# Changes to a minibinder against a DUF1801 domain-containing protein

The target was a DUF1801 domain-containing protein from the Terrabacteria group.

Target sequence: MKERAREAKAEARAKKNREAGESDLLAKIAEMPEHDRMLATRLHEIISENAPDLWPKTWYGQPAYAIEGKSVVCFFQAASKFNTRYATLGFQHDANLDDGNMWPTAFAVTDLTPADEERIAALVRKAVS

Starting binder: QEEPVMSRYEVAWVPRQLRRLVDNAKRRGMSREEAAKIILDFLEDVADEVERQLREQRERRRQ

Structure prediction before any mutation:
Amino acid sequence: MKERAREAKAEARAKKNREAGESDLLAKIAEMPEHDRMLATRLHEIISENAPDLWPKTWYGQPAYAIEGKSVVCFFQAASKFNTRYATLGFQHDANLDDGNMWPTAFAVTDLTPADEERIAALVRKAVS
Amino acid sequence: QEEPVMSRYEVAWVPRQLRRLVDNAKRRGMSREEAAKIILDFLEDVADEVERQLREQRERRRQ
């Protein structure tokens, strides 16, 4: 009885913490100019669907995704943040994208076609594998 | 090993963003005022993130 109650409380707290992180992330997306907001929103959907073990959060004022209690795996930097001509989808050290002697750590993103979305979905699944 | 507030890879990431900002300001010919606003906004994000991470570290130590 006590063990099951403790497990249930821990699960409820974890769910609440995950939901709070997503709420913070969505608030940051809502602050973005329209084009950045459209990209960030779509990427959030793709990442959430393809890497459900990644917890959404804010990180340096940006949407980011991490395994609970671990470093950021990937993040989105809006073009408006530094007034650049492209947004960035970035991958940090813990992203499992190793592929021989070279692999991506960031992509410039100006738009997302269905093919781009499929490519990103595959990258995200690989990053957490 | 003692876990730092930020990983060494995250620590290196911050200065890279500042270099990117400077390079972009030169490329775009930003006014002094525009460049200063973007730099200060970024530093505010850094300060907020440091505060948040220090708070999380204190919470873990209490357990």

All structures and binding effects described here were computed, and none was measured.

## Y9R

Y9, in the binder's first helix, rested against target H93. Its arginine mutant ranked level with the parent sequence, which was retained. R9 kept the contact and added a hydrogen bond to H93, suggesting that either long side chain could serve here.

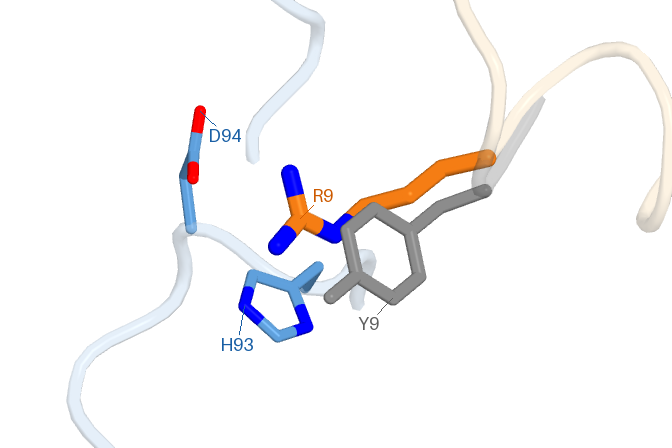
Y9R beside target H93 and D94, with the old side chain gray, the new one orange and target residues blue. Here and below, any dashes link polar atoms that lie close in one sampled model; the text counts only contacts that most of the models share.

## R28A

R28, in the first helix, lay against target N83 and hydrogen-bonded to its backbone. Alanine scored about the same and was not adopted. A28 only grazed N83, and binder N24, E10 and I38 also lost contacts, so the arginine's grip appeared dispensable.

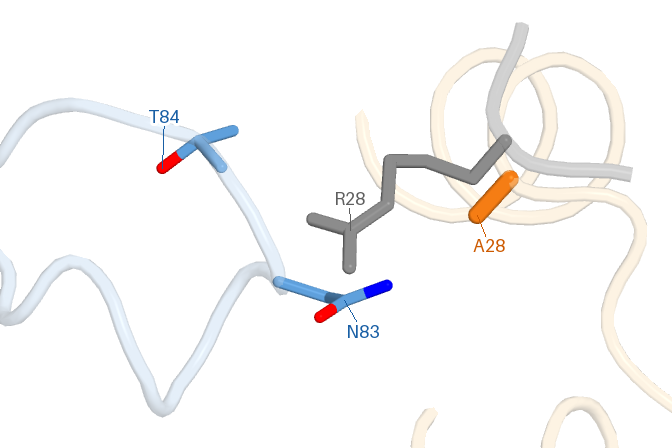
R28A near target N83 and T84.

## D23A

D23, also in the first helix, had no lasting contact with the target. Changing it to alanine left the ranking essentially unmoved, and the parent sequence stayed. A23 likewise sat clear of the interface.

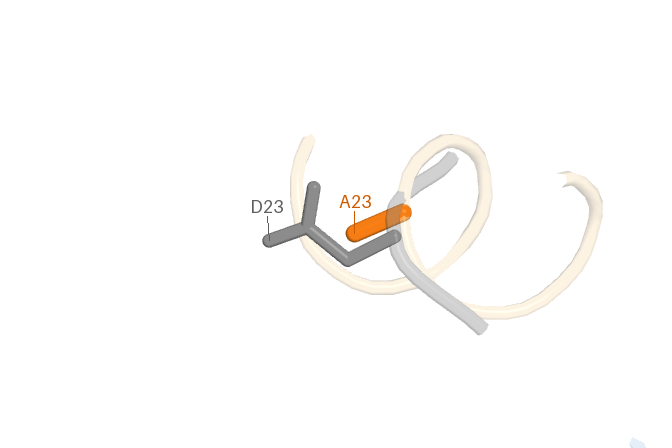
D23A, with no target residue near enough to draw.

## E10D, R20D, L54A and R62A

In the first helix, E10 touched and hydrogen-bonded to target W59 and Y60, while R20 hydrogen-bonded to target Q77 and T88. L54 and R62, in the second helix, had no stable partners on the target.

The mutant ranked lower and was dropped. D10 preserved the glutamate's interactions, but D20 no longer engaged the target. That made position 20 a suspect, although this mutant could not separate the changes.

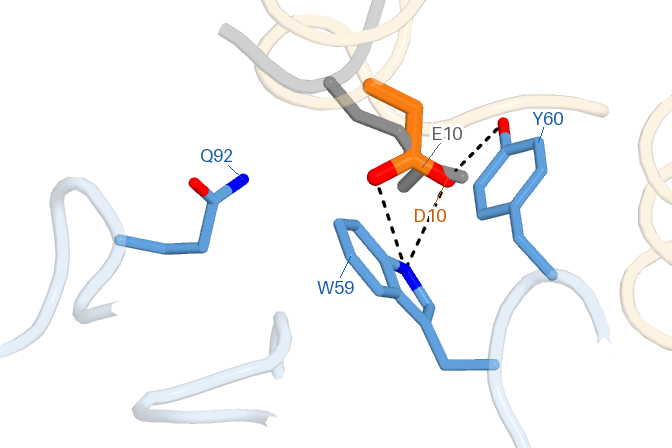
E10D with target W59, Y60 and Q92.

## R20D

Here only R20, the partner of target Q77 and T88, was changed. Aspartate underperformed the parent sequence in silico, and the binder could not be placed reliably. A short, negative side chain probably could not replace arginine's reach and hydrogen-bond donors.

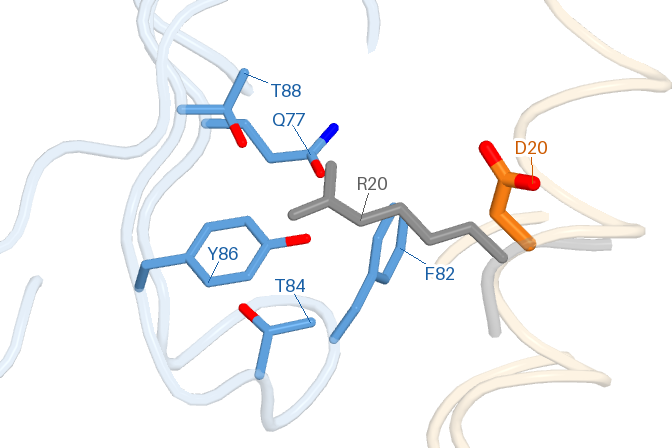
R20D among target Q77, F82, T84, Y86 and T88.

## V14A

V14, in the first helix, nestled against target Y60. The alanine mutant scored below the parent sequence. A14 still touched Y60 and binder W13 gained contact with target Q62, but binder E10 lost its hold on Y60. Valine's bulk may have helped seat the tyrosine against neighboring binder residues.

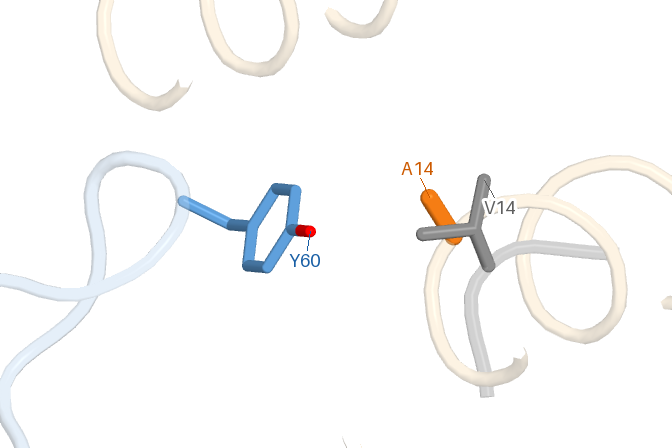
V14A next to target Y60.

## E10Q, V14L, I38F and D45S

E10 and V14 both met target Y60, with E10 also engaging W59. In the second helix, I38 leaned on target F82, and D45 touched Y60 and formed a salt bridge with target K81.

Together the changes ranked lower. No dependable binding arrangement emerged, so crowding by the larger hydrophobic residues and loss of the salt bridge were only possible explanations.

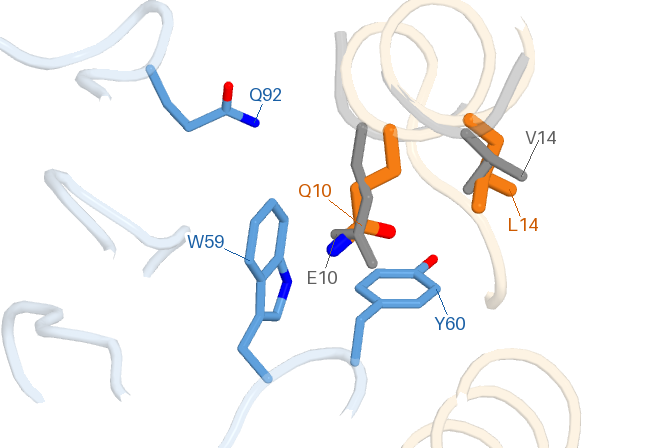
E10Q and V14L near target W59, Y60 and Q92.

## M6F, Q17I, R27K and D45G

M6, in a binder loop, brushed target Y60. In the first helix, Q17 hydrogen-bonded to target Q77 and touched F82, while R27 sat near the similarly charged target R85. D45 supplied the salt bridge to K81.

This mutant scored far below the parent sequence, and its position on the target was uncertain. Glycine removed an acid and might have destabilized the second helix, but the other changes could also have contributed.

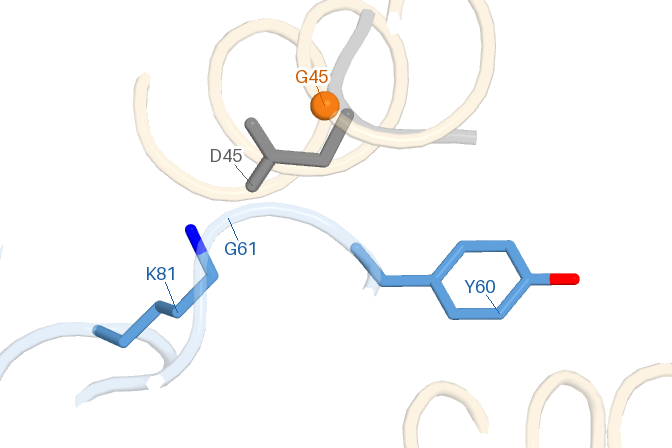
D45G with target Y60, G61 and K81.

## E10D, W13F, R20D and R62A

W13, in the first helix, lay against target W59, Y60 and F75. It was changed along with E10, the partner of W59 and Y60; R20, the partner of Q77 and T88; and the noncontacting R62.

The combination underperformed by a wide margin and gave no trustworthy complex. The other three changes had appeared alongside L54A with a smaller penalty, hinting that phenylalanine covered the aromatic patch less well than tryptophan. W13F was never tested alone, however.

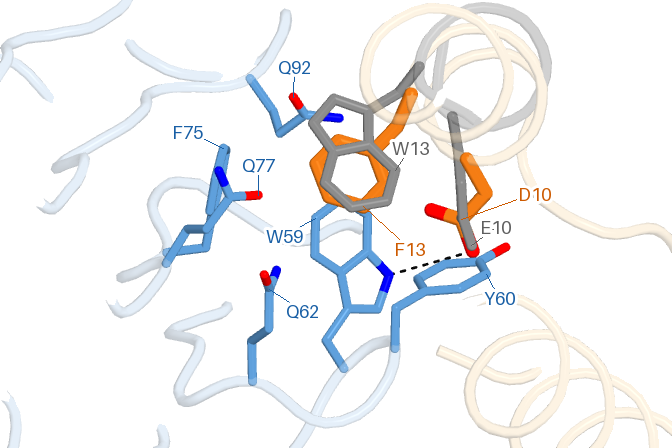
W13F and E10D beside target W59, Y60, Q62, F75, Q77 and Q92.

## R52I

R52, in the second helix, placed its positive charge near target K57. Isoleucine ranked about equally, so the parent sequence remained. I52 made no persistent contact, and removing the possible repulsion evidently offered little by itself.

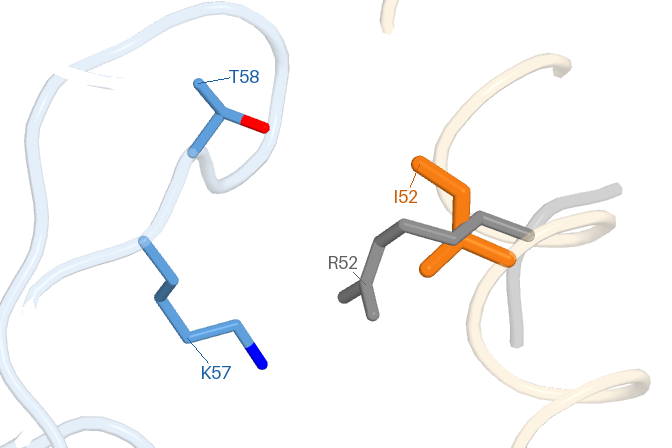
R52I near target K57 and T58.

## L21A

L21, in the first helix, pressed against target F82. The alanine mutant outperformed the parent sequence in silico and took its place. A21 still touched F82, and binder F42 gained contact with target K81, although binder E10 lost its hydrogen bond to W59. A smaller side chain may have let the helices settle more comfortably around F82.

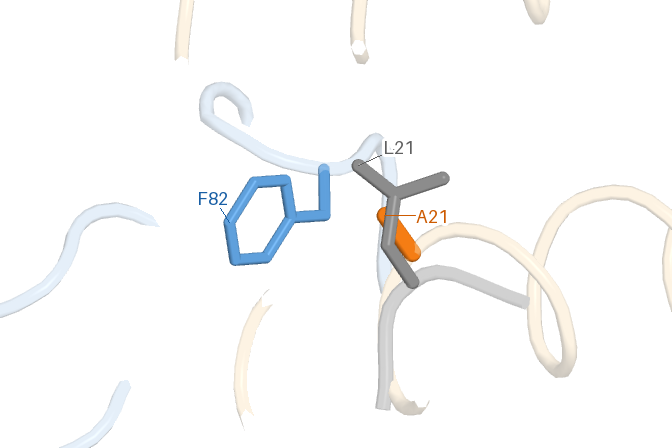
L21A beside target F82.

## R20Y, R28L, F42E and E49N

In the new parent sequence, R20 met target Q77, T88 and F82, and R28 held N83. In the second helix, F42 lay against target K81 and F82, while E49 touched W59 and Y60 and hydrogen-bonded to the Y60 backbone.

The mutant ranked much lower, with no reliable placement. Putting a charge into the hydrophobic surroundings of F82 was one plausible cause among several.

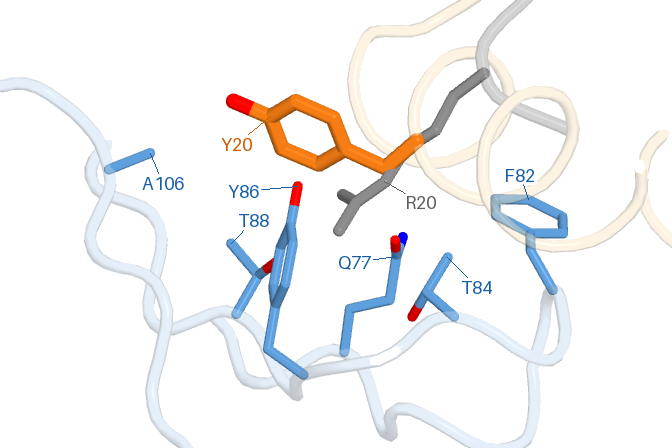
R20Y, with the mutant overlaid on the parent's pose, near target Q77, F82, T84, Y86, T88 and A106.

## Q17T, E49Q, R52K and Q53N

Q17 engaged target Q77 and F82, and E49 engaged W59 and Y60. Farther along the second helix, R52 sat near target K57 and Q53 skimmed Y60.

This mutant scored above the parent sequence and was carried forward. K52 hydrogen-bonded to target T58, including its backbone, and Q49 preserved the glutamate's contacts. T17 kept only F82, N53 lost touch with the target, and binder R20 let go of Q77, T88 and F82. The new bonding to T58 may have outweighed those losses, but no single change could be credited.

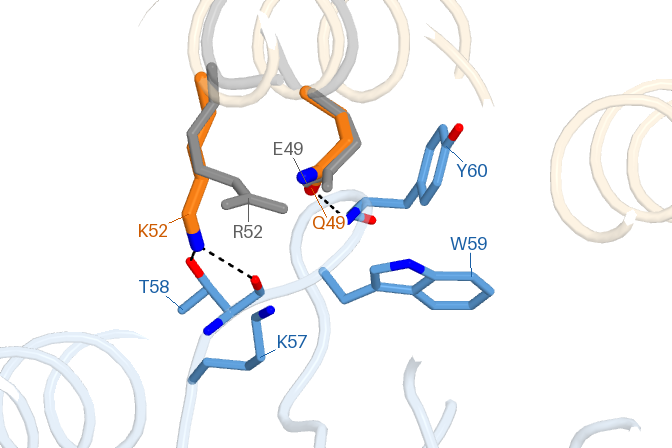
E49Q and R52K with target K57, T58, W59 and Y60.

## E10S

E10 now lay against target W59 and Y60 and hydrogen-bonded to Y60. Serine ranked far lower and was discarded. S10 only brushed W59, and binder W13 lost contact with target F75. Since aspartate had kept the local contacts in an earlier combination, serine probably lacked the necessary reach or carboxylate.

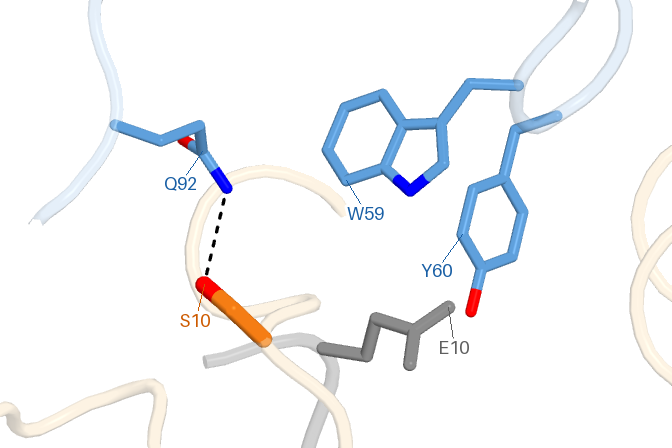
E10S near target W59, Y60 and Q92.

## A21L, I38V, Q49E and R61A

A21 and I38 both touched target F82, Q49 engaged W59 and Y60, and R61, late in the second helix, had no regular partner. The changes at 21 and 49 restored the starting residues.

The mutant scored well below the parent sequence. L21 and E49 kept their positions' contacts and binder R20 regained Q77 and F82, but V38 and binder F42 both lost F82. Binder W13 also lost F75, and N24 its bond to N83. Looser packing around F82 would fit the earlier preference for A21, though the changes were not separated.

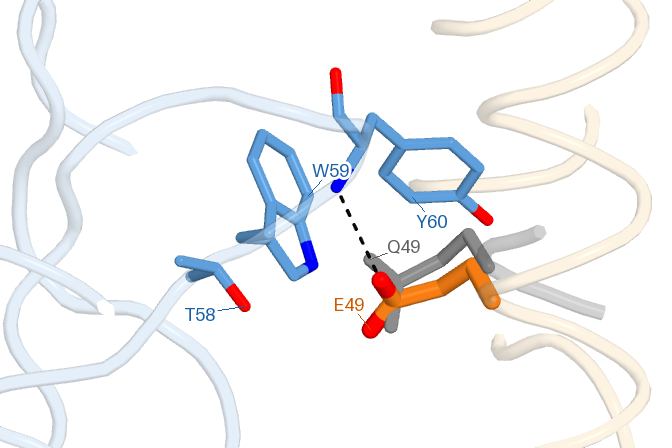
Q49E beside target T58, W59 and Y60.

## M6E, F42Q, K52R and Q63A

Binder F42 rested on target F82, and K52 hydrogen-bonded to T58. The loop residues M6 and Q63 made glancing contact with target Y60 and R13, respectively.

The mutant fell far below the parent sequence in the ranking, and no convincing complex was predicted. As with F42E, a polar residue had replaced the ring beside F82, a possible cause that was again mixed with other changes.

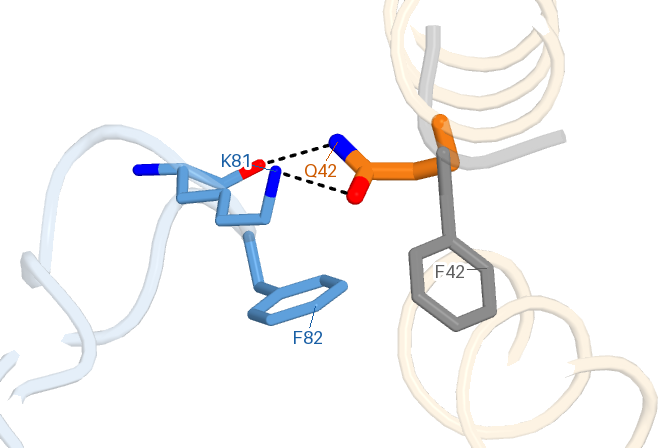
F42Q near target K81 and F82.

## P15L

P15 sat within the first helix without any sustained target contact. Leucine ranked higher, and this mutant became the parent sequence. L15 also stayed off the target, so its contacts did not explain the gain. Proline lacks the backbone NH used in helical hydrogen bonding, and replacing it may have steadied the helix bearing W13 and V14.

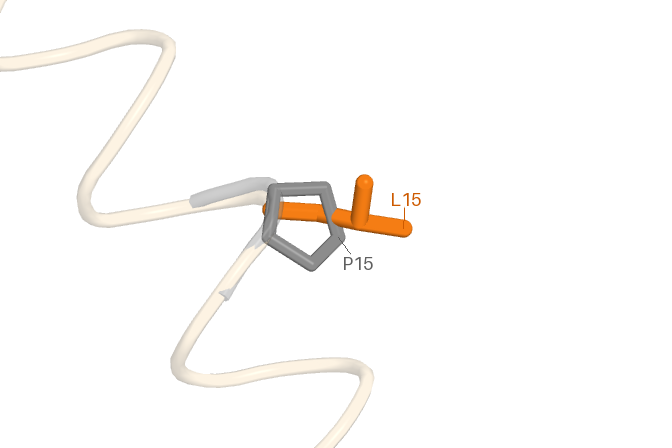
P15L, with no target residue close enough to show.

## The resulting design

The best design combined P15L, Q17T, L21A, E49Q, R52K and Q53N. It ranked far above the starting binder, with a confidently predicted interface.

Final binder: QEEPVMSRYEVAWVLRTLRRAVDNAKRRGMSREEAAKIILDFLEDVADQVEKNLREQRERRRQ

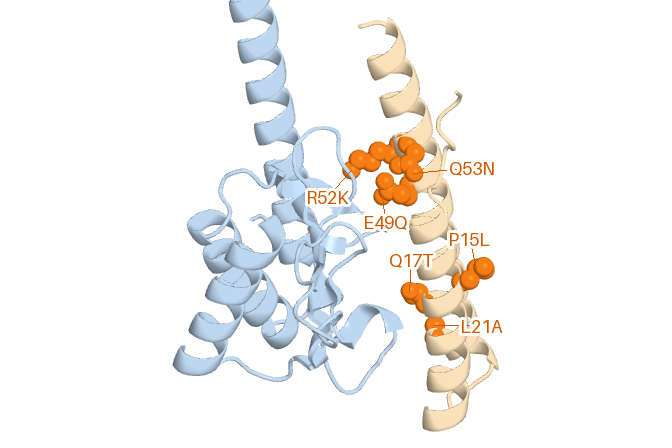
The final complex, with the target pale blue, the binder pale orange and the changed side chains as orange spheres.

## What this target wanted from a binder

The predictions favored close coverage of two aromatic sites. Around target W59, Y60 and F75, single changes supported glutamate over serine at binder position 10 and valine over alanine at 14. The large ring of W13 and the contacts of M6, D45, V46 and Q49 completed this site. Around target F82, the predictions favored a small residue at 21, accompanied by T17 and the hydrophobic I38 and F42.

Polar contacts bordered both sites: D45 paired with target K81, K52 bonded to the T58 backbone, and N24 bonded to the backbone of F82 and N83. Their individual contributions were not isolated. Positions 9, 23 and 28 tolerated the changes tried, while 15 preferred helix-friendly leucine to proline.

The computed results argued against small side chains at 10 and 14 and, in the starting binder, aspartate at 20. More tentatively, since the evidence came from combinations, they discouraged shrinking W13 or I38, making position 42 polar, and removing the acid at 45.